Tuning an antibody against an ArnR1-like winged helix protein

The target, an ArnR1-like winged helix-turn-helix domain-containing protein from the TACK group, has this sequence: MSNEFDEREYRLLEELMFSYNATSERNAVPKDSLISKISKLEFFKEKGYIMELSDGRIFLTPKGMQALLAHFS

The binder, an antibody Fv made of VH and VL, starts from this sequence: VH: QVHLEESGGGLVKPGGSLRLSCVASGFTFSKDAMSWIRQAPGKGLEWLSYIDKDGDSTSNADSMKGRFTISRDNARSSLYLQVHSLRVEDTAVYYCARIRKIYLYDANLISHWGQGTLVTVSS VL: QSALTQPPSASGTPGQRVTISCSGSSSNFGNGGVHWYQQLPGTAPKLLIYSGLLKPSGVPDRFSGSRSGTSASLAISGLRSEDEADYYCAAQESGTDATVFGTGTKVTVL

Here is the predicted structure of the unmutated complex.
Amino acid sequence: MSNEFDEREYRLLEELMFSYNATSERNAVPKDSLISKISKLEFFKEKGYIMELSDGRIFLTPKGMQALLAHFS
Amino acid sequence: QVHLEESGGGLVKPGGSLRLSCVASGFTFSKDAMSWIRQAPGKGLEWLSYIDKDGDSTSNADSMKGRFTISRDNARSSLYLQVHSLRVEDTAVYYCARIRKIYLYDANLISHWGQGTLVTVSS
Amino acid sequence: QSALTQPPSASGTPGQRVTISCSGSSSNFGNGGVHWYQQLPGTAPKLLIYSGLLKPSGVPDRFSGSRSGTSASLAISGLRSEDEADYYCAAQESGTDATVFGTGTKVTVL
């Protein structure tokens, strides 16, 4: 599976980080609170960028934060 | 590594013109918007102009008063600023700036700067 | 065209913590995040922090950003002589492609 995707898909990672500081289980957010499309959620989960908790909340992992930083570098 | 190299500055008399150039390397130039920023000696940073990745949309600061024209040549990975009717207050270091988009906000981030090219407008 | 407001100067001795405030209006602050640039004497600006929180690779841990309503801050802990520079915040003016810079803060290490 290709690692390439439309740069607009970064919006979900940006929202988790910048809108919610959702970078830990404690700060995880419900999917329905997000304005970004979650169509790539499973892709980001497979890459380890986003983790989904058993209650359906999600947060940005350290690997996801690094991917976001690399996108802007 | 990302590199931006400006050229075309120099000493010019009031009323004169210059074409500033910026050559980009280390990234896919045609995927990114670009801006020009200037800084007068001892002063702060002033945004001048913006051009989108395709060259289809441009914006200029009101302070330019139609005297500056931004353009790009994606085949040559080059950005340009044509400056006309130069005045003493246009004396500054002119910076080429790479723009990355923050998609959540539809906003521009200046991620990288060139080292600048000095324009001195003096009699 | 409006600038973000910063104090004109800040100072500290080596090892101290220095903070630099940045404030703007609702039209240019917080919507796209606030970014911080370091300009060492005689050099171009360099991105230190973007969107208030994130640091590019190579930026020391002693640099940190924070957000509070319509204000943002840059903090330098463990101040060193090489931190002596001008620091600018930046944001985007709403509805335009324009970057709005702060007025700049000169940090002096005493």

The site is mostly helical. One stretch of the target presents charged E7, R8, R11, E14 and E15, followed by hydrophobic M17 and F18. Another runs from M65 through L69 and F72 to S73. VH approaches with CDR-H3, and VL with CDR-L2 and a neighboring framework residue. Numbering is sequential along each chain and follows no antibody scheme.

All structures and changes in binding here are computed, and none is measured. Each step is compared with the parent, the best design up to that point.

What happens when VH takes I to L at position 102, L to Y at 104 and Y to L at 105, and VL takes L to F at 54? Computed binding goes down. In the parent, these residues together cover the target's E14, M17, F18, L69 and F72, among others. The variant has no reliable pose, so the loss cannot be traced to a contact.

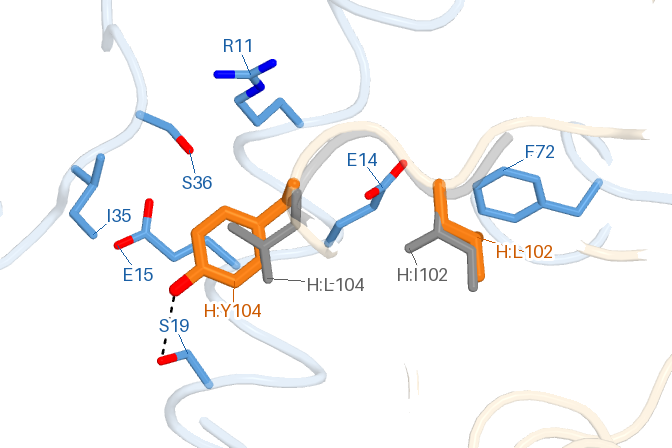
VH L to Y at 104 and I to L at 102 near target E14, E15 and F72, with old side chains gray, new ones orange and target residues blue. These views use one predicted model apiece and draw its polar contacts as dashes; a bond that most other predictions lack is treated as absent in the text.

How does I to L at VH position 99 fare alongside L to H at VL position 53? The pair is expected to reduce affinity. VH I99 has no steady contact, while VL L53 rests on the target's M17. The variant's placement is too uncertain to explain the result.

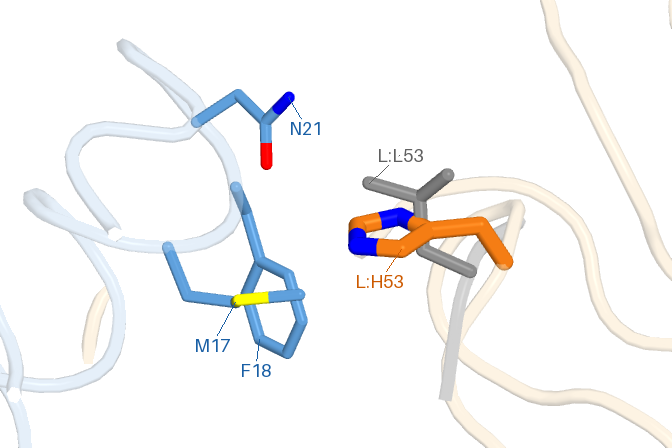
VL L to H at 53, overlaid on the parent's pose, near target M17, F18 and N21.

What about Y to T at VH position 105 with L to F at VL position 53? This is predicted to destabilize the complex. Threonine may cover the target's F18 less well than the tyrosine ring does, but no dependable pose supports that guess.

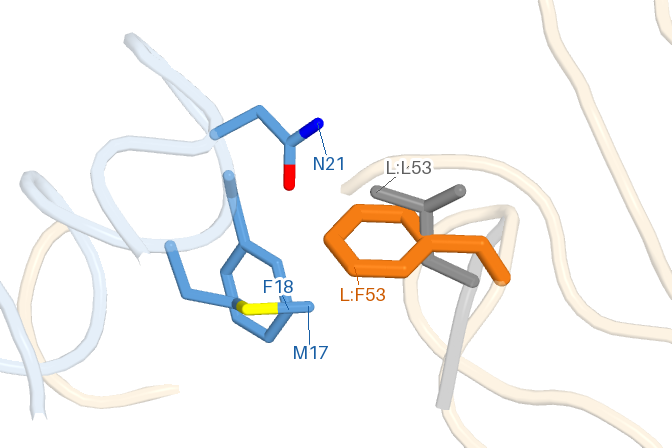
VL L to F at 53, overlaid on the parent's pose, beside target M17, F18 and N21.

What follows from Y to I at VL position 50 and L to P at VL position 54? Computed binding goes up sharply, and this becomes the parent. Both old side chains lie against the target's F18 and L69, whereas their smaller replacements only graze the target. VL L53 now meets the target's F18, L68 and F72, although VL S51 leaves F18 and VH Y103 loses a backbone hydrogen bond to target R11. Less bulk, perhaps with a loop stiffened by proline, may let VL settle differently on this hydrophobic patch.

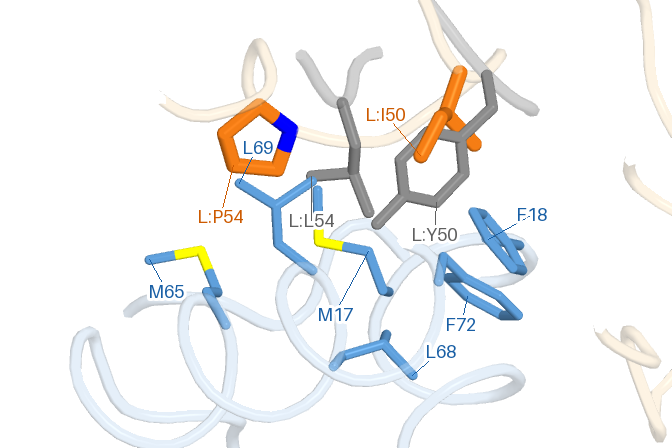
VL L to P at 54 and Y to I at 50 facing target M17, F18, L69 and F72.

Now, what do R to K at VH position 100 and L to H at VL position 53 do? They are expected to enhance affinity, and both are kept. Lysine preserves the salt bridge to the target's E7 and the packing on F72, but gives up arginine's hydrogen bonds to H71. Histidine shifts from the leucine's partners to the target's M17 and L69. VH I102 gains target E14, while VL I50 and S51 settle against L69 and F18 respectively. The same histidine appeared in a losing variant earlier, so its value may depend on its surroundings.

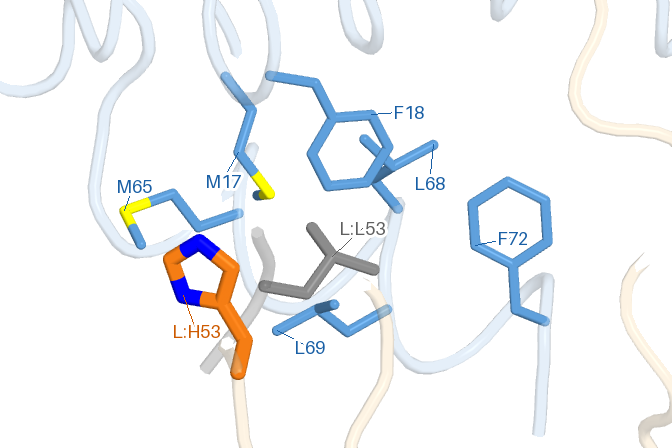
VL L to H at 53 among target M17, F18, L69 and F72.

How does VH respond to L to S at position 104 and H to R at 112? Computed binding falls steeply. Serine keeps the backbone hydrogen bond to the target's E14 but no longer reaches E15, and arginine only brushes S73, where histidine packed. VH I102 also leaves E14. A new hydrogen bond from VH R98 to the target's S73 backbone apparently cannot repay the lost packing.

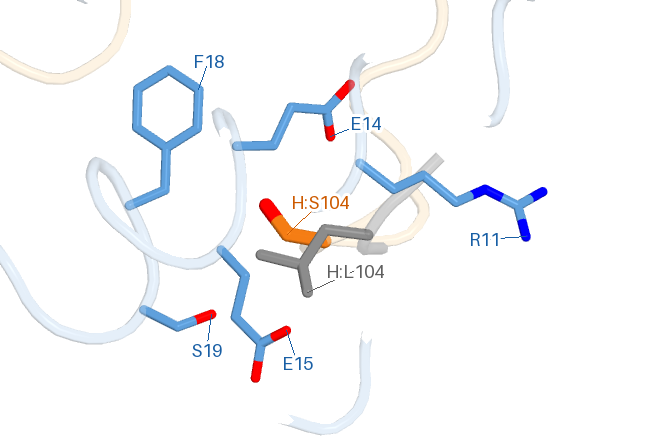
VH L to S at 104 near target R11, E14 and E15.

And L to E at VH position 104, with Y to F at 105? The complex is predicted to be destabilized. Glutamate adds a salt bridge to the target's R11 and a hydrogen bond to S19, but sits close to the like charge of E15. Phenylalanine covers target F18 as tyrosine did. Repulsion and the cost of stripping water from a charge may outweigh the new bonds.

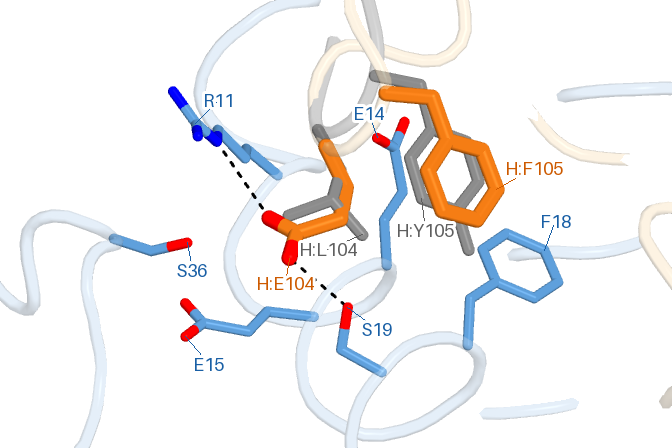
VH L to E at 104 and Y to F at 105 beside target R11, E15, F18 and S19.

What comes of K to N at VL position 55 and P to I at 56? Affinity is expected to drop. The shorter asparagine loses lysine's contact with the target's S73, and isoleucine keeps L69 but not A70. VL I50 also slips off L69, though it and VL H53 gain F18. Reach and loop shape may both matter here.

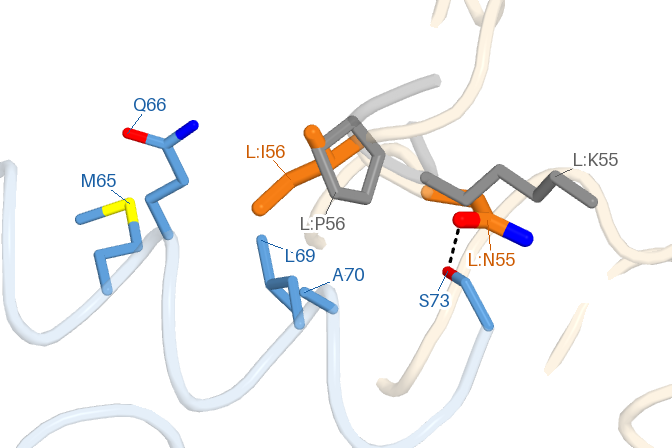
VL P to I at 56 and K to N at 55 near target L69, A70 and S73.

What if VH takes K to R at position 100, while VL takes G to L at 33, I to Y at 50 and P to L at 56? Computed binding goes far down. Two mutations restore starting residues, another replaces a glycine with no steady contact, and the leucine at 56 displaces a proline lying on the target's L69 and A70. Without a trustworthy pose, the cause stays open.

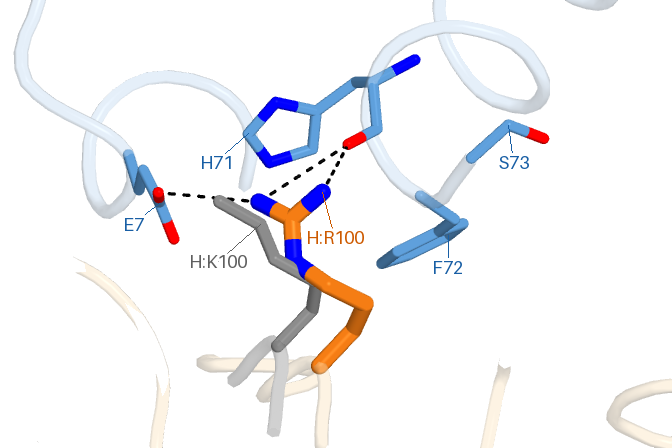
VH K to R at 100 near target E7, H71 and F72.

What is the effect of L to R at VH position 104 with S to Y at VL position 51? The pair is predicted to destabilize the complex strongly. Arginine forms a salt bridge with the target's E15 and extends to R11 and I35, while tyrosine lies on F18 as serine did. VH Y105 even gains a hydrogen bond to target S19. These contacts do not explain the loss, though burying a charge near R11 could be costly.

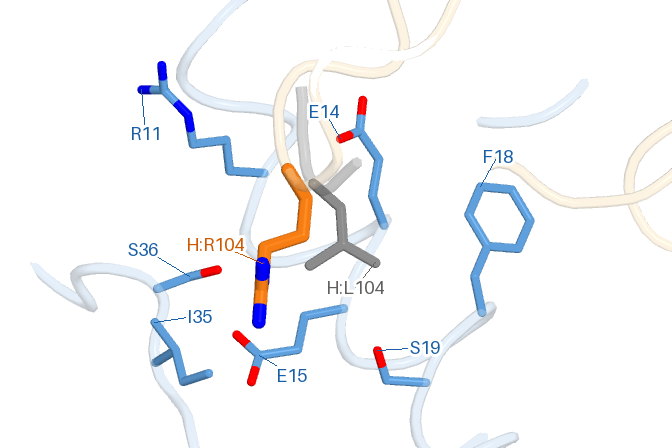
VH L to R at 104 among target R11, E14, E15 and I35.

How does I to L at VH position 99 combine with VL mutations F to I at 29, N to G at 31 and K to R at 55? Computed binding goes up, and all four pass into the new parent. Only position 55 steadily touches the target, with arginine meeting S73 as lysine did. VL H53 gains target F18 and VL P56 loses A70. The contacts explain little, so the benefit may lie in how the loops are supported.

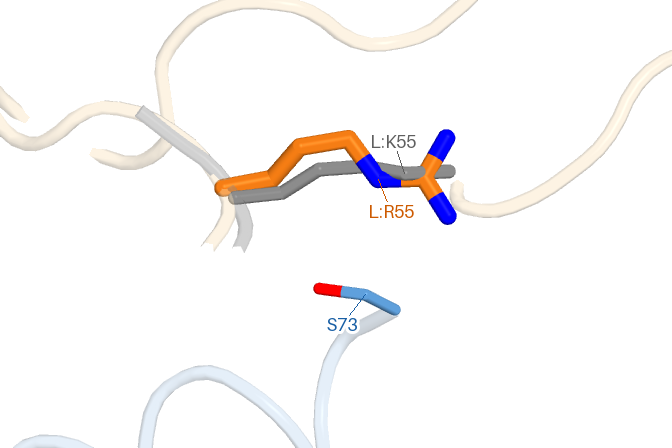
VL K to R at 55 beside target S73.

What about L to N at VH position 104 and R to K at VL position 55? A large reduction in affinity is expected. Asparagine hydrogen-bonds to the target's S19 but loses leucine's packing on E15, while VH I102 leaves E14 and VH Y103 leaves R8. Lysine still meets target S73, so the polar residue at 104 is the likelier cause, though it is not tested alone.

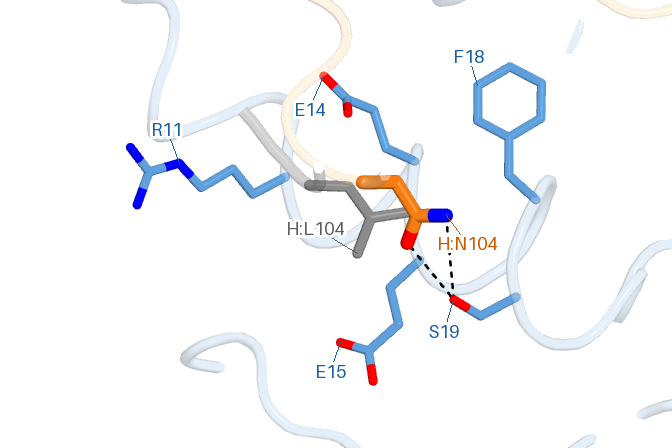
VH L to N at 104 near target E14, E15, F18 and S19.

Where do K to S at VH position 100 and H to S at 112 lead? Computed binding plunges, and the pose becomes uncertain. Serine has neither the charge for lysine's salt bridge to the target's E7 nor much surface to lay on F72 or S73, a plausible reason for the loss.

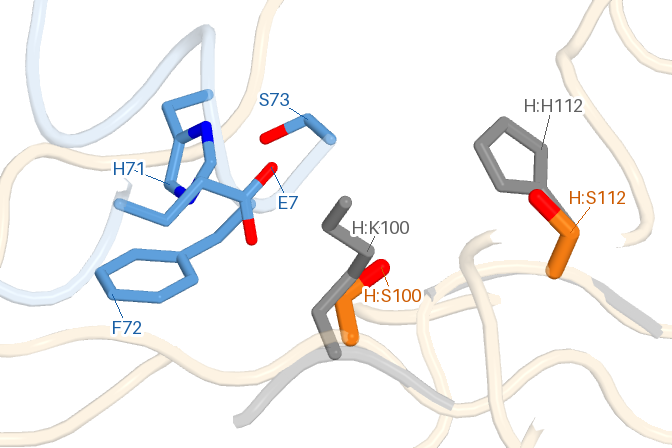
VH K to S at 100 and H to S at 112, overlaid on the parent's pose, near target E7, F72 and S73.

How do I to L at VH position 102 and I to V at VL position 50 fare? They are predicted to destabilize the complex. Leucine adds the target's F18 to its contacts with E14 and F72, and valine trades L69 for F18. Meanwhile VH K100 loses its salt bridge to target E7, VH Y103 leaves R8 and VH L104 leaves F18. Even conservative swaps seem able to unsettle their neighbors.

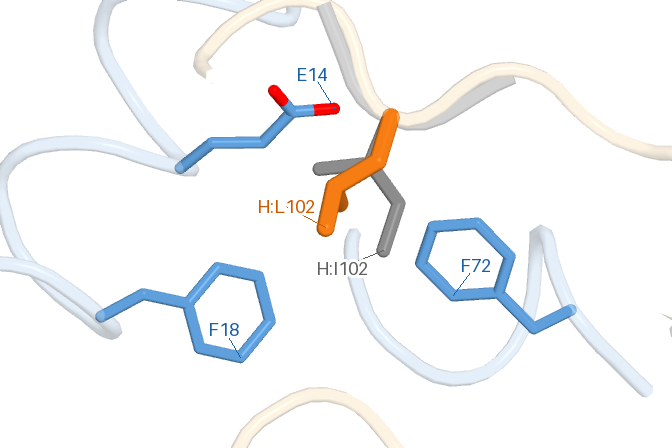
VH I to L at 102 against target E14, F18 and F72.

What results from VH mutations Y to L at position 103, L to V at 104 and S to R at 111, plus S to H at VL position 51? Affinity is expected to fall substantially. Arginine hydrogen-bonds to the target's backbone from H71 to S73, histidine does so at F18, and valine keeps the old leucine's contacts. However, leucine at 103 lacks tyrosine's packing on target E7 and R8. The ring may be worth more than the added bonds.

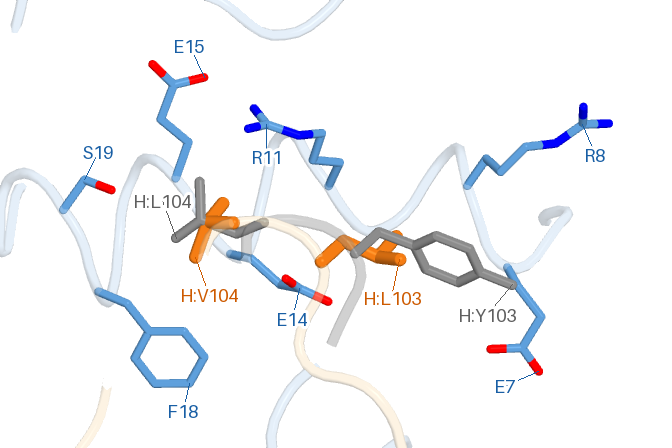
VH L to V at 104 and Y to L at 103 near target E7, R8, R11 and E14.

What do Y to S at VH position 103 and P to W at VL position 54 bring? The complex is predicted to be greatly destabilized. This removes the ring spanning the target's E7, R8 and R11 and puts bulk where proline just skims L69. Either could hurt, but no reliable pose tells them apart.

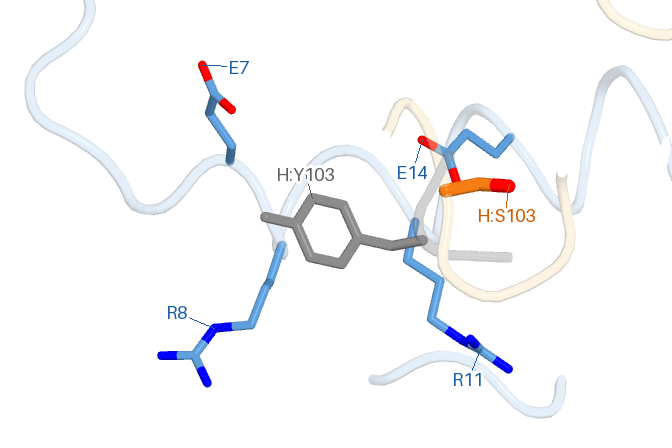
VH Y to S at 103, overlaid on the parent's pose, near target E7, R8, R11 and E14.

And K to R at VH position 53, with P to L at VL position 56? Computed binding goes down. VH position 53 has no steady contact either way, but leucine loses proline's packing on the target's Q66 and L69. VL I50 leaves L69 too, and VH K100 loses its salt bridge to target E7. The proline may help hold CDR-L2 in place.

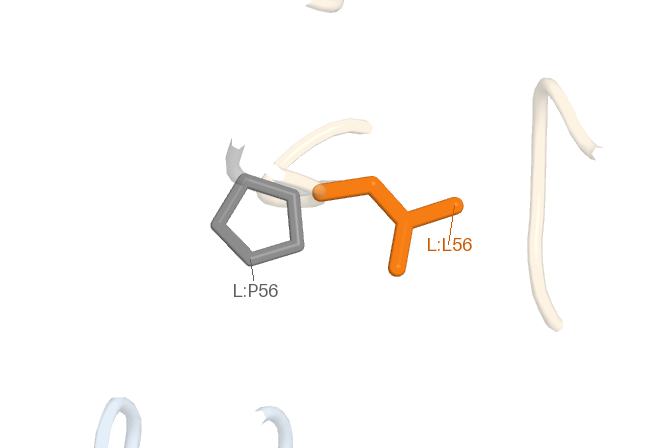
VL P to L at 56, with the parent overlaid on the new pose and no target residue near enough to draw.

The best design overall has a confidently modelled interface and is predicted to bind far better than the start. In VH it carries I to L at 99 and R to K at 100. In VL it carries F to I at 29, N to G at 31, Y to I at 50, L to H at 53, L to P at 54 and K to R at 55.

Its sequence is: VH: QVHLEESGGGLVKPGGSLRLSCVASGFTFSKDAMSWIRQAPGKGLEWLSYIDKDGDSTSNADSMKGRFTISRDNARSSLYLQVHSLRVEDTAVYYCARLKKIYLYDANLISHWGQGTLVTVSS VL: QSALTQPPSASGTPGQRVTISCSGSSSNIGGGGVHWYQQLPGTAPKLLIISGHPRPSGVPDRFSGSRSGTSASLAISGLRSEDEADYYCAAQESGTDATVFGTGTKVTVL

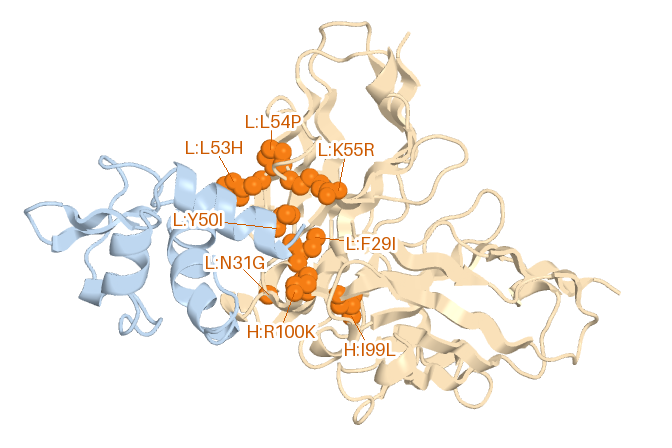
The whole final complex, with the target pale blue, the binder pale orange and side chains that differ from the start as orange spheres.

What does this target want? Since mutations always come in groups, the preferences are inferred. In VH, the predictions favor a positive side chain at 100 for the target's E7, isoleucine at 102 against E14 and F72, tyrosine at 103 across E7, R8 and R11, and leucine at 104 over E14, E15 and F18. The backbone at 103 and 104 hydrogen-bonds to target E14, while VH Y105 covers F18, L109 covers F72 and H112 meets S73.

In VL, they favor isoleucine at 50, a small residue at 51, histidine at 53 and prolines at 54 and 56 around the target's M17, F18, L69 and F72, with a long basic side chain at 55 reaching S73. They disfavor shrinking VH 100 or 103, putting polar or charged residues at VH 104, placing large rings at VL 50 or 54, and trading close packing for extra hydrogen bonds.